# Mutating a helical minibinder against ribonuclease P protein component 2

The target is ribonuclease P protein component 2, a subunit of the enzyme that trims the 5′ ends of precursor tRNAs.

Target sequence: MKALKPTMREKKRYLLVEGNDLRKNVEKAILDFIGVLGFSKIGLEWIKEDKNSAVISVNREMIDSVRASLCIWPKKMEVKMVSGTLKGLRTKVHKI

Starting binder, 87 residues: SLEEEISAKLDELLKEMYKIHQGFKKAVAAGDTKELKKLRRELAAVDKVYRKLVKAMPNPSPDLAAMMENVKAEITVMFAMFKAALQ

Computed backbone of the complex, before any changes:
């Protein structure tokens, strides 16, 4: 028998984020919300970047803090999808 | 529409929570426990409004449901921050 479900073994969460100037705004929002020490814990990686959307990866235990950081930031950003795998994530940036 | 009205009110709650969080950071830096307790009461008022909005739309669209989950998660995280700061 498996000891854990696949999603319980996954250490990363992948977010499809939409918004303007995401490189700057994602980092600013997270730093604003949880500070430099908290930022060091999130494991932020930029997986894919398009004009007004991006796929980022964060540590599983930090997903709530990251979503909260982006959610209240004055420069609107939307977390469109969250998945434990890249396969489970859809990109909407190739839409017309 | 009712969904657009509720969505706008949830957005106003997010804006209030941003302001509460800015105040939280300043109060922590100043060691101002009275201000922290006041801000926590303001967050509780946000949570009360949120709960009424959720009850007003028991069958939300997927987009509205996602926004509701985002606001719920925000409230939960911010209460945890106040709890840690006031220990």
């Amino acid at each position: 028998m498996k000891a854990l479900k696949p999603t319980m073994r996954e250490k990363k969460r992948y977010l499809l984020v939409e918004g303007n100037d995401l490189r700057k705004n994602v980092e600013k929002a997270i730093l604003d919300f949880i500070g430099v020490l908290g930022f060091s814990k999130i494991g932020l990686e930029w997986i894919k970047e398009d004009k007004n959307s991006a796929v980022i990866s964060v540590n599983r235990e930090m997903i709530d803090s990251v979503r909260a950081s982006l959610c209240i930031w004055p420069k609107k950003m939307e977390v469109k999808m969250v998945s434990g795998t890249l396969k489970g994530l859809r990109t909407k940036v190739h839409k017309i | 529409s009712l969904e657009e009205e509720i969505s706008a009110k949830l957005d106003e709650l997010l804006k209030e929570m941003y302001k509460i969080h800015q105040g939280f950071k300043k109060a922590v830096a100043a060691g101002d426990t009275k201000e922290l307790k006041k801000l926590r009461r303001e967050l509780a008022a946000v949570d009360k409004v949120y709960r009424k909005l959720v009850k007003a739309m028991p069958n939300p669209s997927p987009d509205l449901a996602a926004m509701m989950e985002n606001v719920k998660a925000e409230i939960t995280v911010m209460f945890a921050m106040f709890k840690a700061a006031l220990q």

The site on the target has a largely nonpolar center, formed by F33, A68, C71 and I72 in helices and by W73 and P74 in a loop. Around it lie charged target residues, including D32, D64, R67, K76, E78 and K80. The binder meets this surface with helices 1 and 3.

Every verdict on binding comes from evaluating a predicted interface, so structures and outcomes alike are computed, not measured. All mutations are in the binder, and each variant is built on and compared with the current lead, the best design up to that point.

## N70H

Binder N70, on helix 3, hydrogen-bonds to target R67. If N70H is introduced, the predicted verdict is a large impairment, and the starting design stays. The variant cannot be placed on the target reliably, so its contacts are unknown. The rigid imidazole ring may fit poorly where the smaller amide sits.

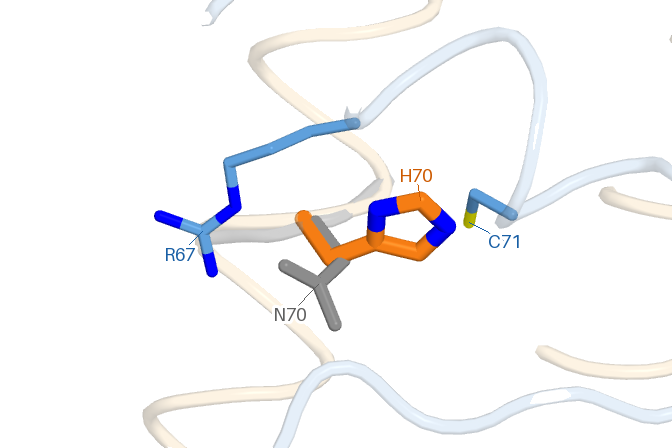
N70H laid onto the earlier design's pose, with the old side chain in gray, the new one in orange, and target R67 and C71 in blue. Here and below, any dashes link polar atoms that lie close in one sampled model; the text counts only contacts that most of the models share.

## E74V

Binder E74, on helix 3, rests against target A68 and I72. Predicted binding after E74V is much stronger, and this variant becomes the current lead. Valine keeps both contacts and adds target C71, which binder N70 now touches too. Burying a carboxylate strips away its water, and valine probably avoids that cost while matching its nonpolar neighbors.

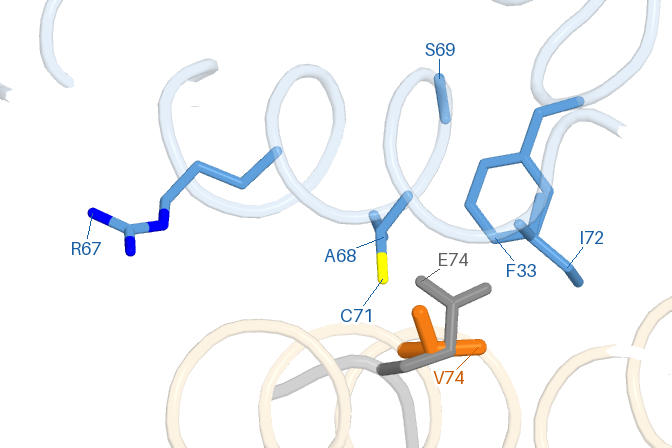
E74V among target F33, R67, A68, S69, C71 and I72.

## K25S and V74M

Binder K25, on helix 1, forms a salt bridge with target D32 and hydrogen-bonds to its backbone, while binder V74 touches target A68, C71 and I72. Following K25S and V74M, the target is expected to be bound far less well than by the current lead, so neither is kept. Serine makes no lasting contact, methionine loses C71, and binder Q22 loses its hydrogen bond to D32. New contacts from binder N70 and A73 do not compensate. Releasing D32, crowding position 74, or both could be responsible.

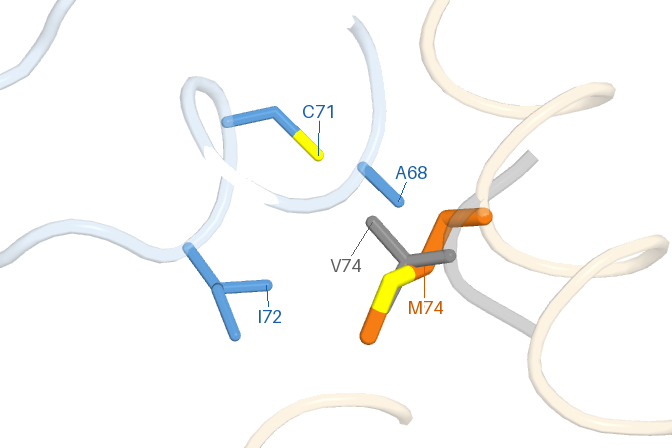
V74M beside target A68, C71 and I72.

## V49E

Binder V49 sits on helix 2 and has no persistent contact with the target. The prediction marks V49E as roughly affinity-neutral, and valine stays. Glutamate does not engage the target either, which probably explains why the added charge matters so little.

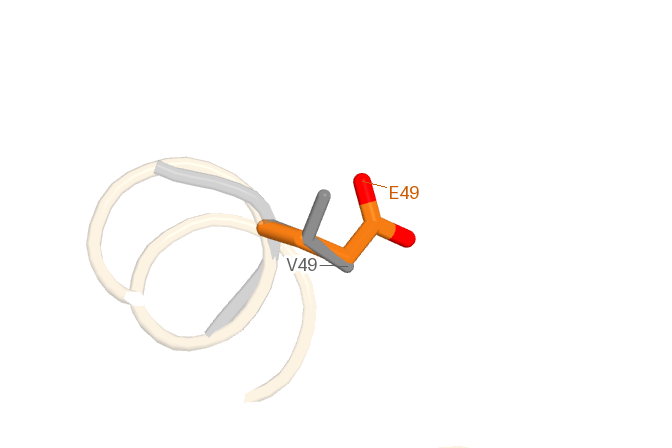
V49E, with no target residue near enough to draw.

## E69T

Binder E69, on helix 3, only grazes target R67. For E69T, computed affinity is essentially flat, leaving the current lead unchanged. Threonine has no steady partner on the target, suggesting that the original glancing contact contributes little.

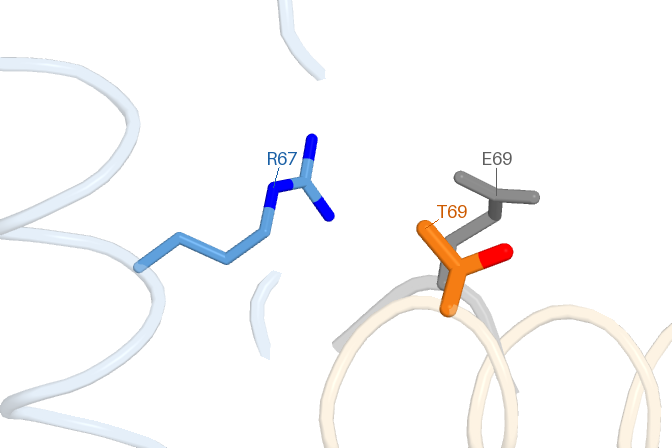
E69T near target R67.

## N70Y

Binder N70 hydrogen-bonds to target R67 and lies against target C71. When you put N70Y into the binder, predicted affinity falls sharply, so asparagine stays. Tyrosine touches target R67, C71 and V79 and bonds to the V79 backbone, but gives up the hydrogen bond to R67. As with histidine, a ring may be too bulky here. Touching more of the target need not mean fitting it better.

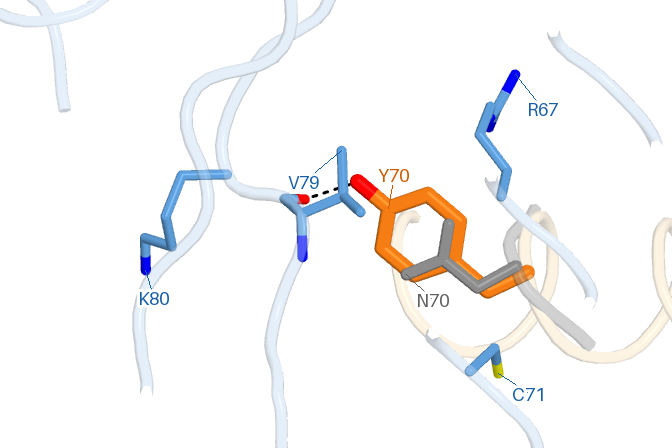
N70Y with target R67, C71, V79 and K80.

## K25H and M81W

Binder K25 holds target D32, and binder M81, on helix 3, leans on target F33. If K25H and M81W are introduced together, binding is predicted to suffer greatly, and both are dropped. Tryptophan still meets F33, but histidine only brushes D32 and F33. Binder H21 and Q22 lose their hydrogen bonds to the F33 backbone and D32, respectively, although other contacts form, including a bond from binder Y18 to D32. A short, mostly uncharged histidine is probably a poor substitute for lysine, but tryptophan's bulk could also disturb this region.

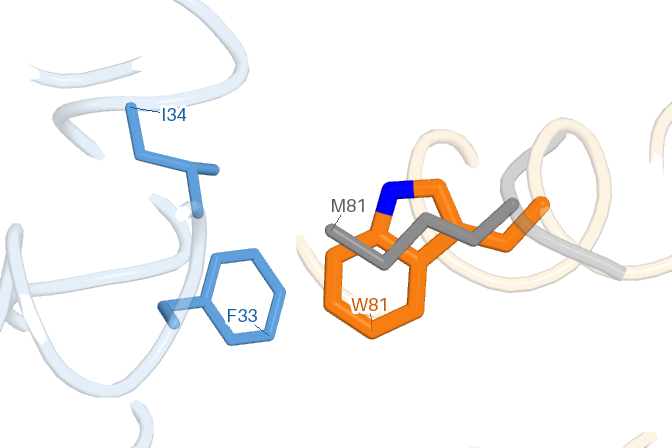
M81W beside target F33 and I34.

## E69K

This mutation reverses the charge of binder E69, which lies just within reach of target R67. Modelled binding after E69K is about the same, and glutamate is retained. Lysine puts a positive charge near the arginine with no evident penalty, perhaps because flexible side chains at an interface edge can move apart and stay hydrated.

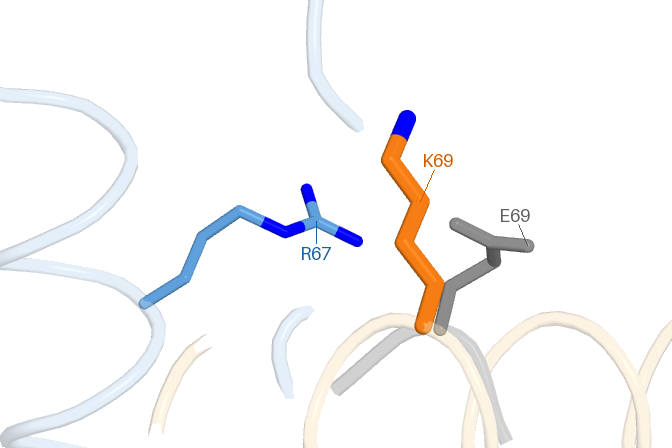
E69K near target R67.

## D63N

Binder D63, early in helix 3, forms a salt bridge with target K80. Following D63N, the target is predicted to be bound about as well as by the current lead, which stands. The neutral amide makes only slight contact with K80. This ion pair seems to add little, as is common where water competes for both charges.

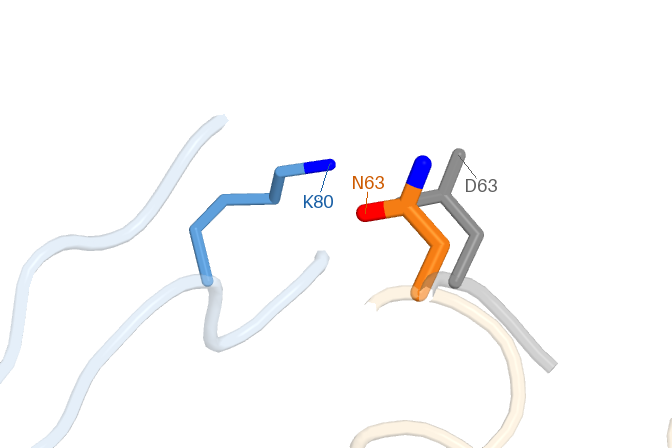
D63N near target K80.

## N70T and M78W

Binder N70 engages target R67 and C71, while binder M78, further along helix 3, touches target F33. The prediction classes N70T with M78W as strongly affinity-reducing, and the pair is discarded. No trustworthy bound arrangement emerges, so contacts cannot explain the loss. Threonine's shorter, branched side chain and tryptophan's size are both plausible causes.

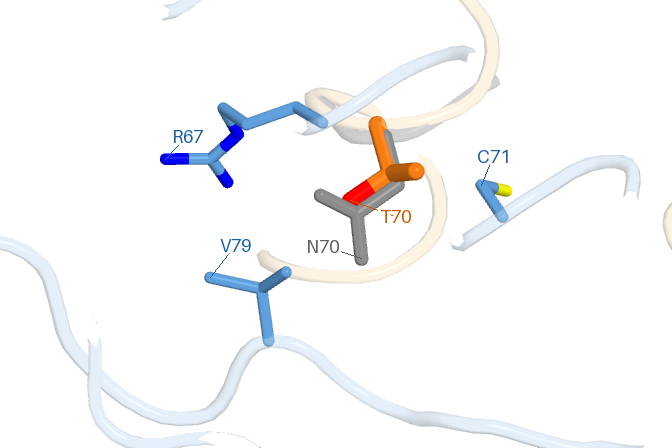
N70T laid onto the earlier design's pose, with target R67, C71 and V79.

## A73M

Binder A73, on helix 3, scarcely reaches target D64, R67 and A68. With A73M, computed affinity goes up, and the current lead now carries E74V and A73M. Methionine settles against R67 and A68, although binder V74 loses contact with target I72. The long, flexible side chain probably fills space that alanine leaves empty. Even a charged partner such as arginine offers a hydrocarbon stem to pack against.

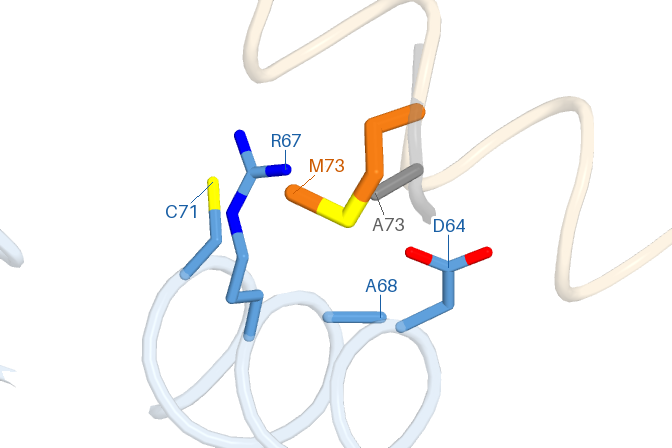
A73M with target D64, R67, A68 and C71.

## L14A

Binder L14, on helix 1, presses against target C71. When you put L14A into the binder, predicted affinity falls, and the variant is not adopted. Alanine only skims target C71 and I72. Binder M73 shifts from target R67 and A68 to D64, and binder H21 loses a hydrogen bond to the target D32 backbone. Shortening leucine with everything else unchanged probably leaves a gap.

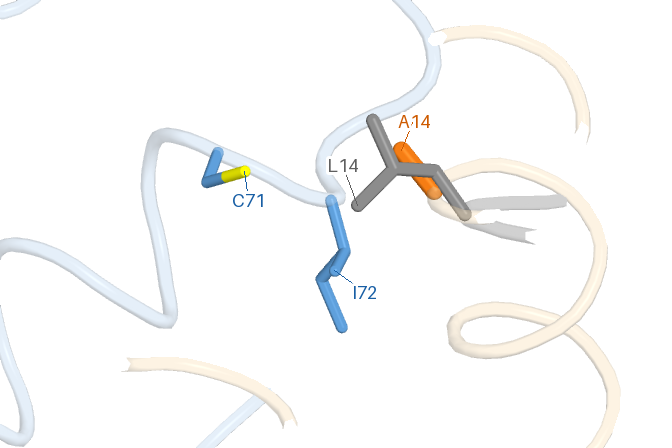
L14A beside target C71 and I72.

## M78Y

Binder M78 lies against target F33. If M78Y is introduced, the computed verdict is a severe impairment, so methionine stays. Tyrosine still touches F33, but binder H21 trades its hydrogen bond to the F33 backbone for contacts with target D32 and I72. Binder N70 also parts from target C71, and binder V77 from target D64. These scattered changes suggest that the stiff ring alters how both helices sit.

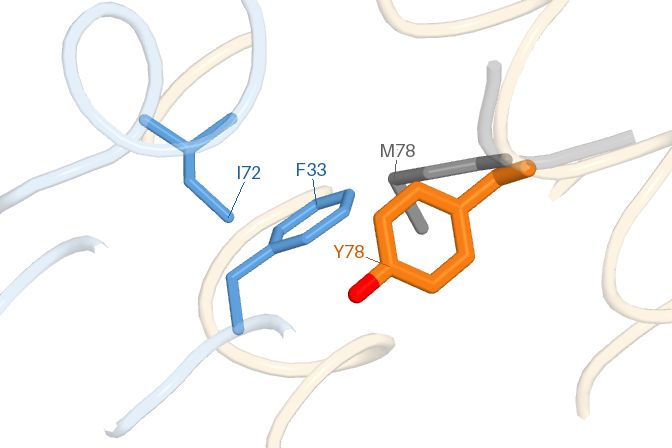
M78Y beside target F33 and I72.

## V77E

Binder V77, on helix 3, contacts target F33, D64 and A68. Predicted binding after V77E is about the same, and valine is kept. Glutamate preserves those contacts and hydrogen-bonds to target S65, but brings its negative charge close to D64. Elsewhere, binder D11 gains a salt bridge with target K76. The gains and the repulsion may roughly cancel.

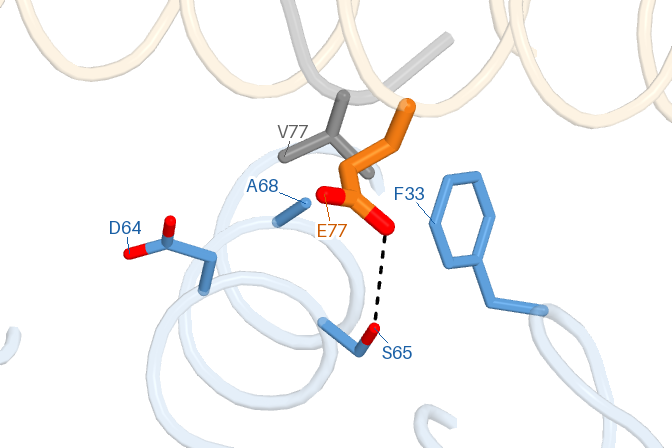
V77E with target F33, D64, S65 and A68.

## N70V

In the current lead, binder N70 rests on target C71. Following N70V, the target is expected to be bound less well, so the mutation is set aside. Valine also touches C71, and binder V74 regains target I72, so the contacts do not explain the decline. Taken with the other substitutions here, it suggests that this position suits a compact polar amide.

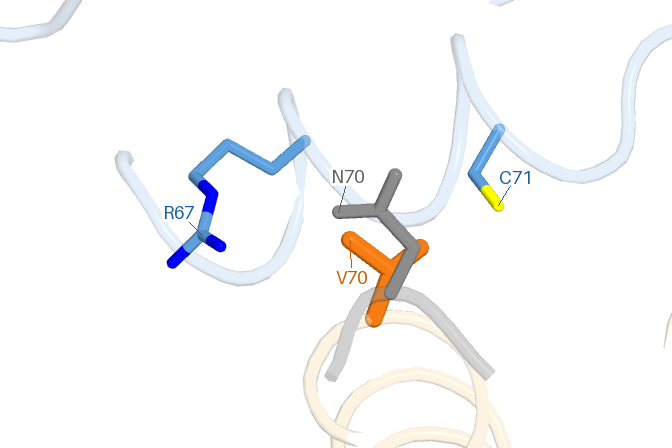
N70V beside target R67 and C71.

## M73Y

Binder M73 lies along target R67 and A68. The prediction labels M73Y affinity-reducing, and methionine remains. Tyrosine keeps R67 but meets target D64 in place of A68, while binder H21 loses its bond to the target D32 backbone. A flat ring may follow this surface less well than a flexible chain, so size alone is unlikely to explain methionine's advantage over alanine.

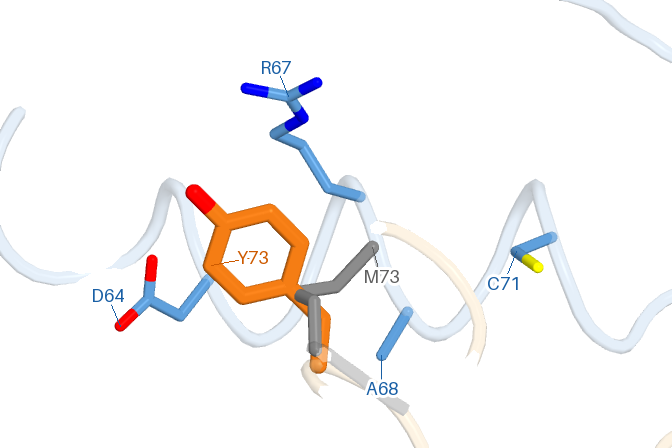
M73Y with target D64, R67, A68 and C71.

## L14A and V74A

Binder L14 and V74 approach target C71 from different helices, and V74 also touches target A68. With L14A and V74A together, computed affinity goes up, and this variant becomes the current lead. Both alanines retain those contacts. Binder H21 gains target I72, and binder D11 and D63 form salt bridges with target K76 and K80, respectively, though binder M73 leaves A68 and H21 loses its bond to the target D32 backbone.

L14A alone is unfavorable in the same background, so adding V74A reverses the result. Shrinking both side chains may let the helices settle closer to the target, closing a gap that valine would prop open. Whether V74A helps on its own is untested.

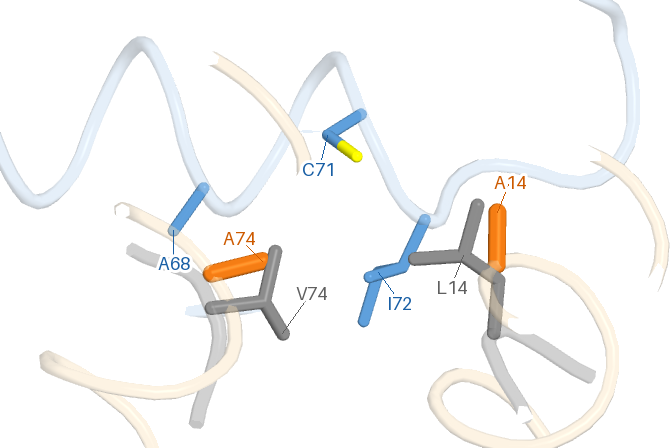
V74A and L14A with target A68, C71 and I72.

## The final design: L14A, A73M and E74A

The best design overall carries L14A, A73M and E74A relative to the start, and is predicted to bind far more strongly, with a confidently modelled interface.

Final sequence: SLEEEISAKLDELAKEMYKIHQGFKKAVAAGDTKELKKLRRELAAVDKVYRKLVKAMPNPSPDLAAMMENVKMAITVMFAMFKAALQ

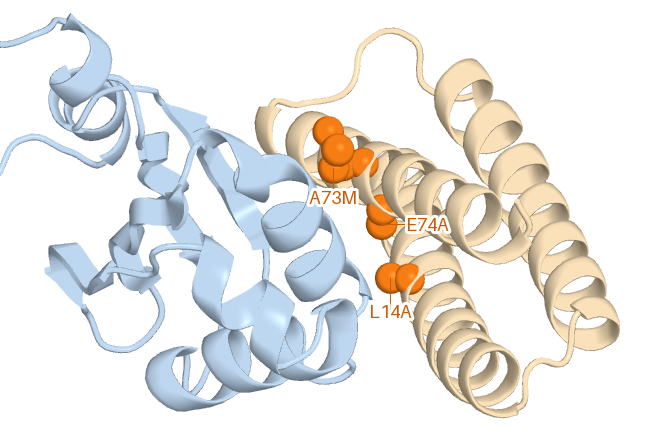
The whole final complex, with the target in pale blue, the binder in pale orange, and the side chains that differ from the start as orange spheres.

## What this target wants from a binder

The predictions favor small nonpolar side chains facing target A68 and C71. At binder position 74, valine is much preferred to glutamate, and alanines at both 14 and 74 do better still, whereas trimming 14 alone is unfavorable. At binder position 73, flexible methionine against target R67 is preferred to alanine or tyrosine. Position 70 favors asparagine, which in the final model hydrogen-bonds to target R67, E78 and the V79 backbone.

Around target F33, the favored design keeps binder H21, V77, M78 and M81, though position 77 also tolerates glutamate. Binder Q22 and K25 supply hydrogen bonds and a positive charge for target D32, and binder Y18 covers target I72, W73 and P74. Positions 18, 21 and 22 are not varied, so their roles rest on modelled contacts alone. The charge changes tried at binder positions 49, 63 and 69 make little predicted difference.

The predictions argue against burying a charge at binder position 74 and against aromatic rings at 70, 73 or 78. Replacing binder K25, or placing methionine at 74 or tryptophan at 81, also looks risky, although that evidence comes only from paired mutations.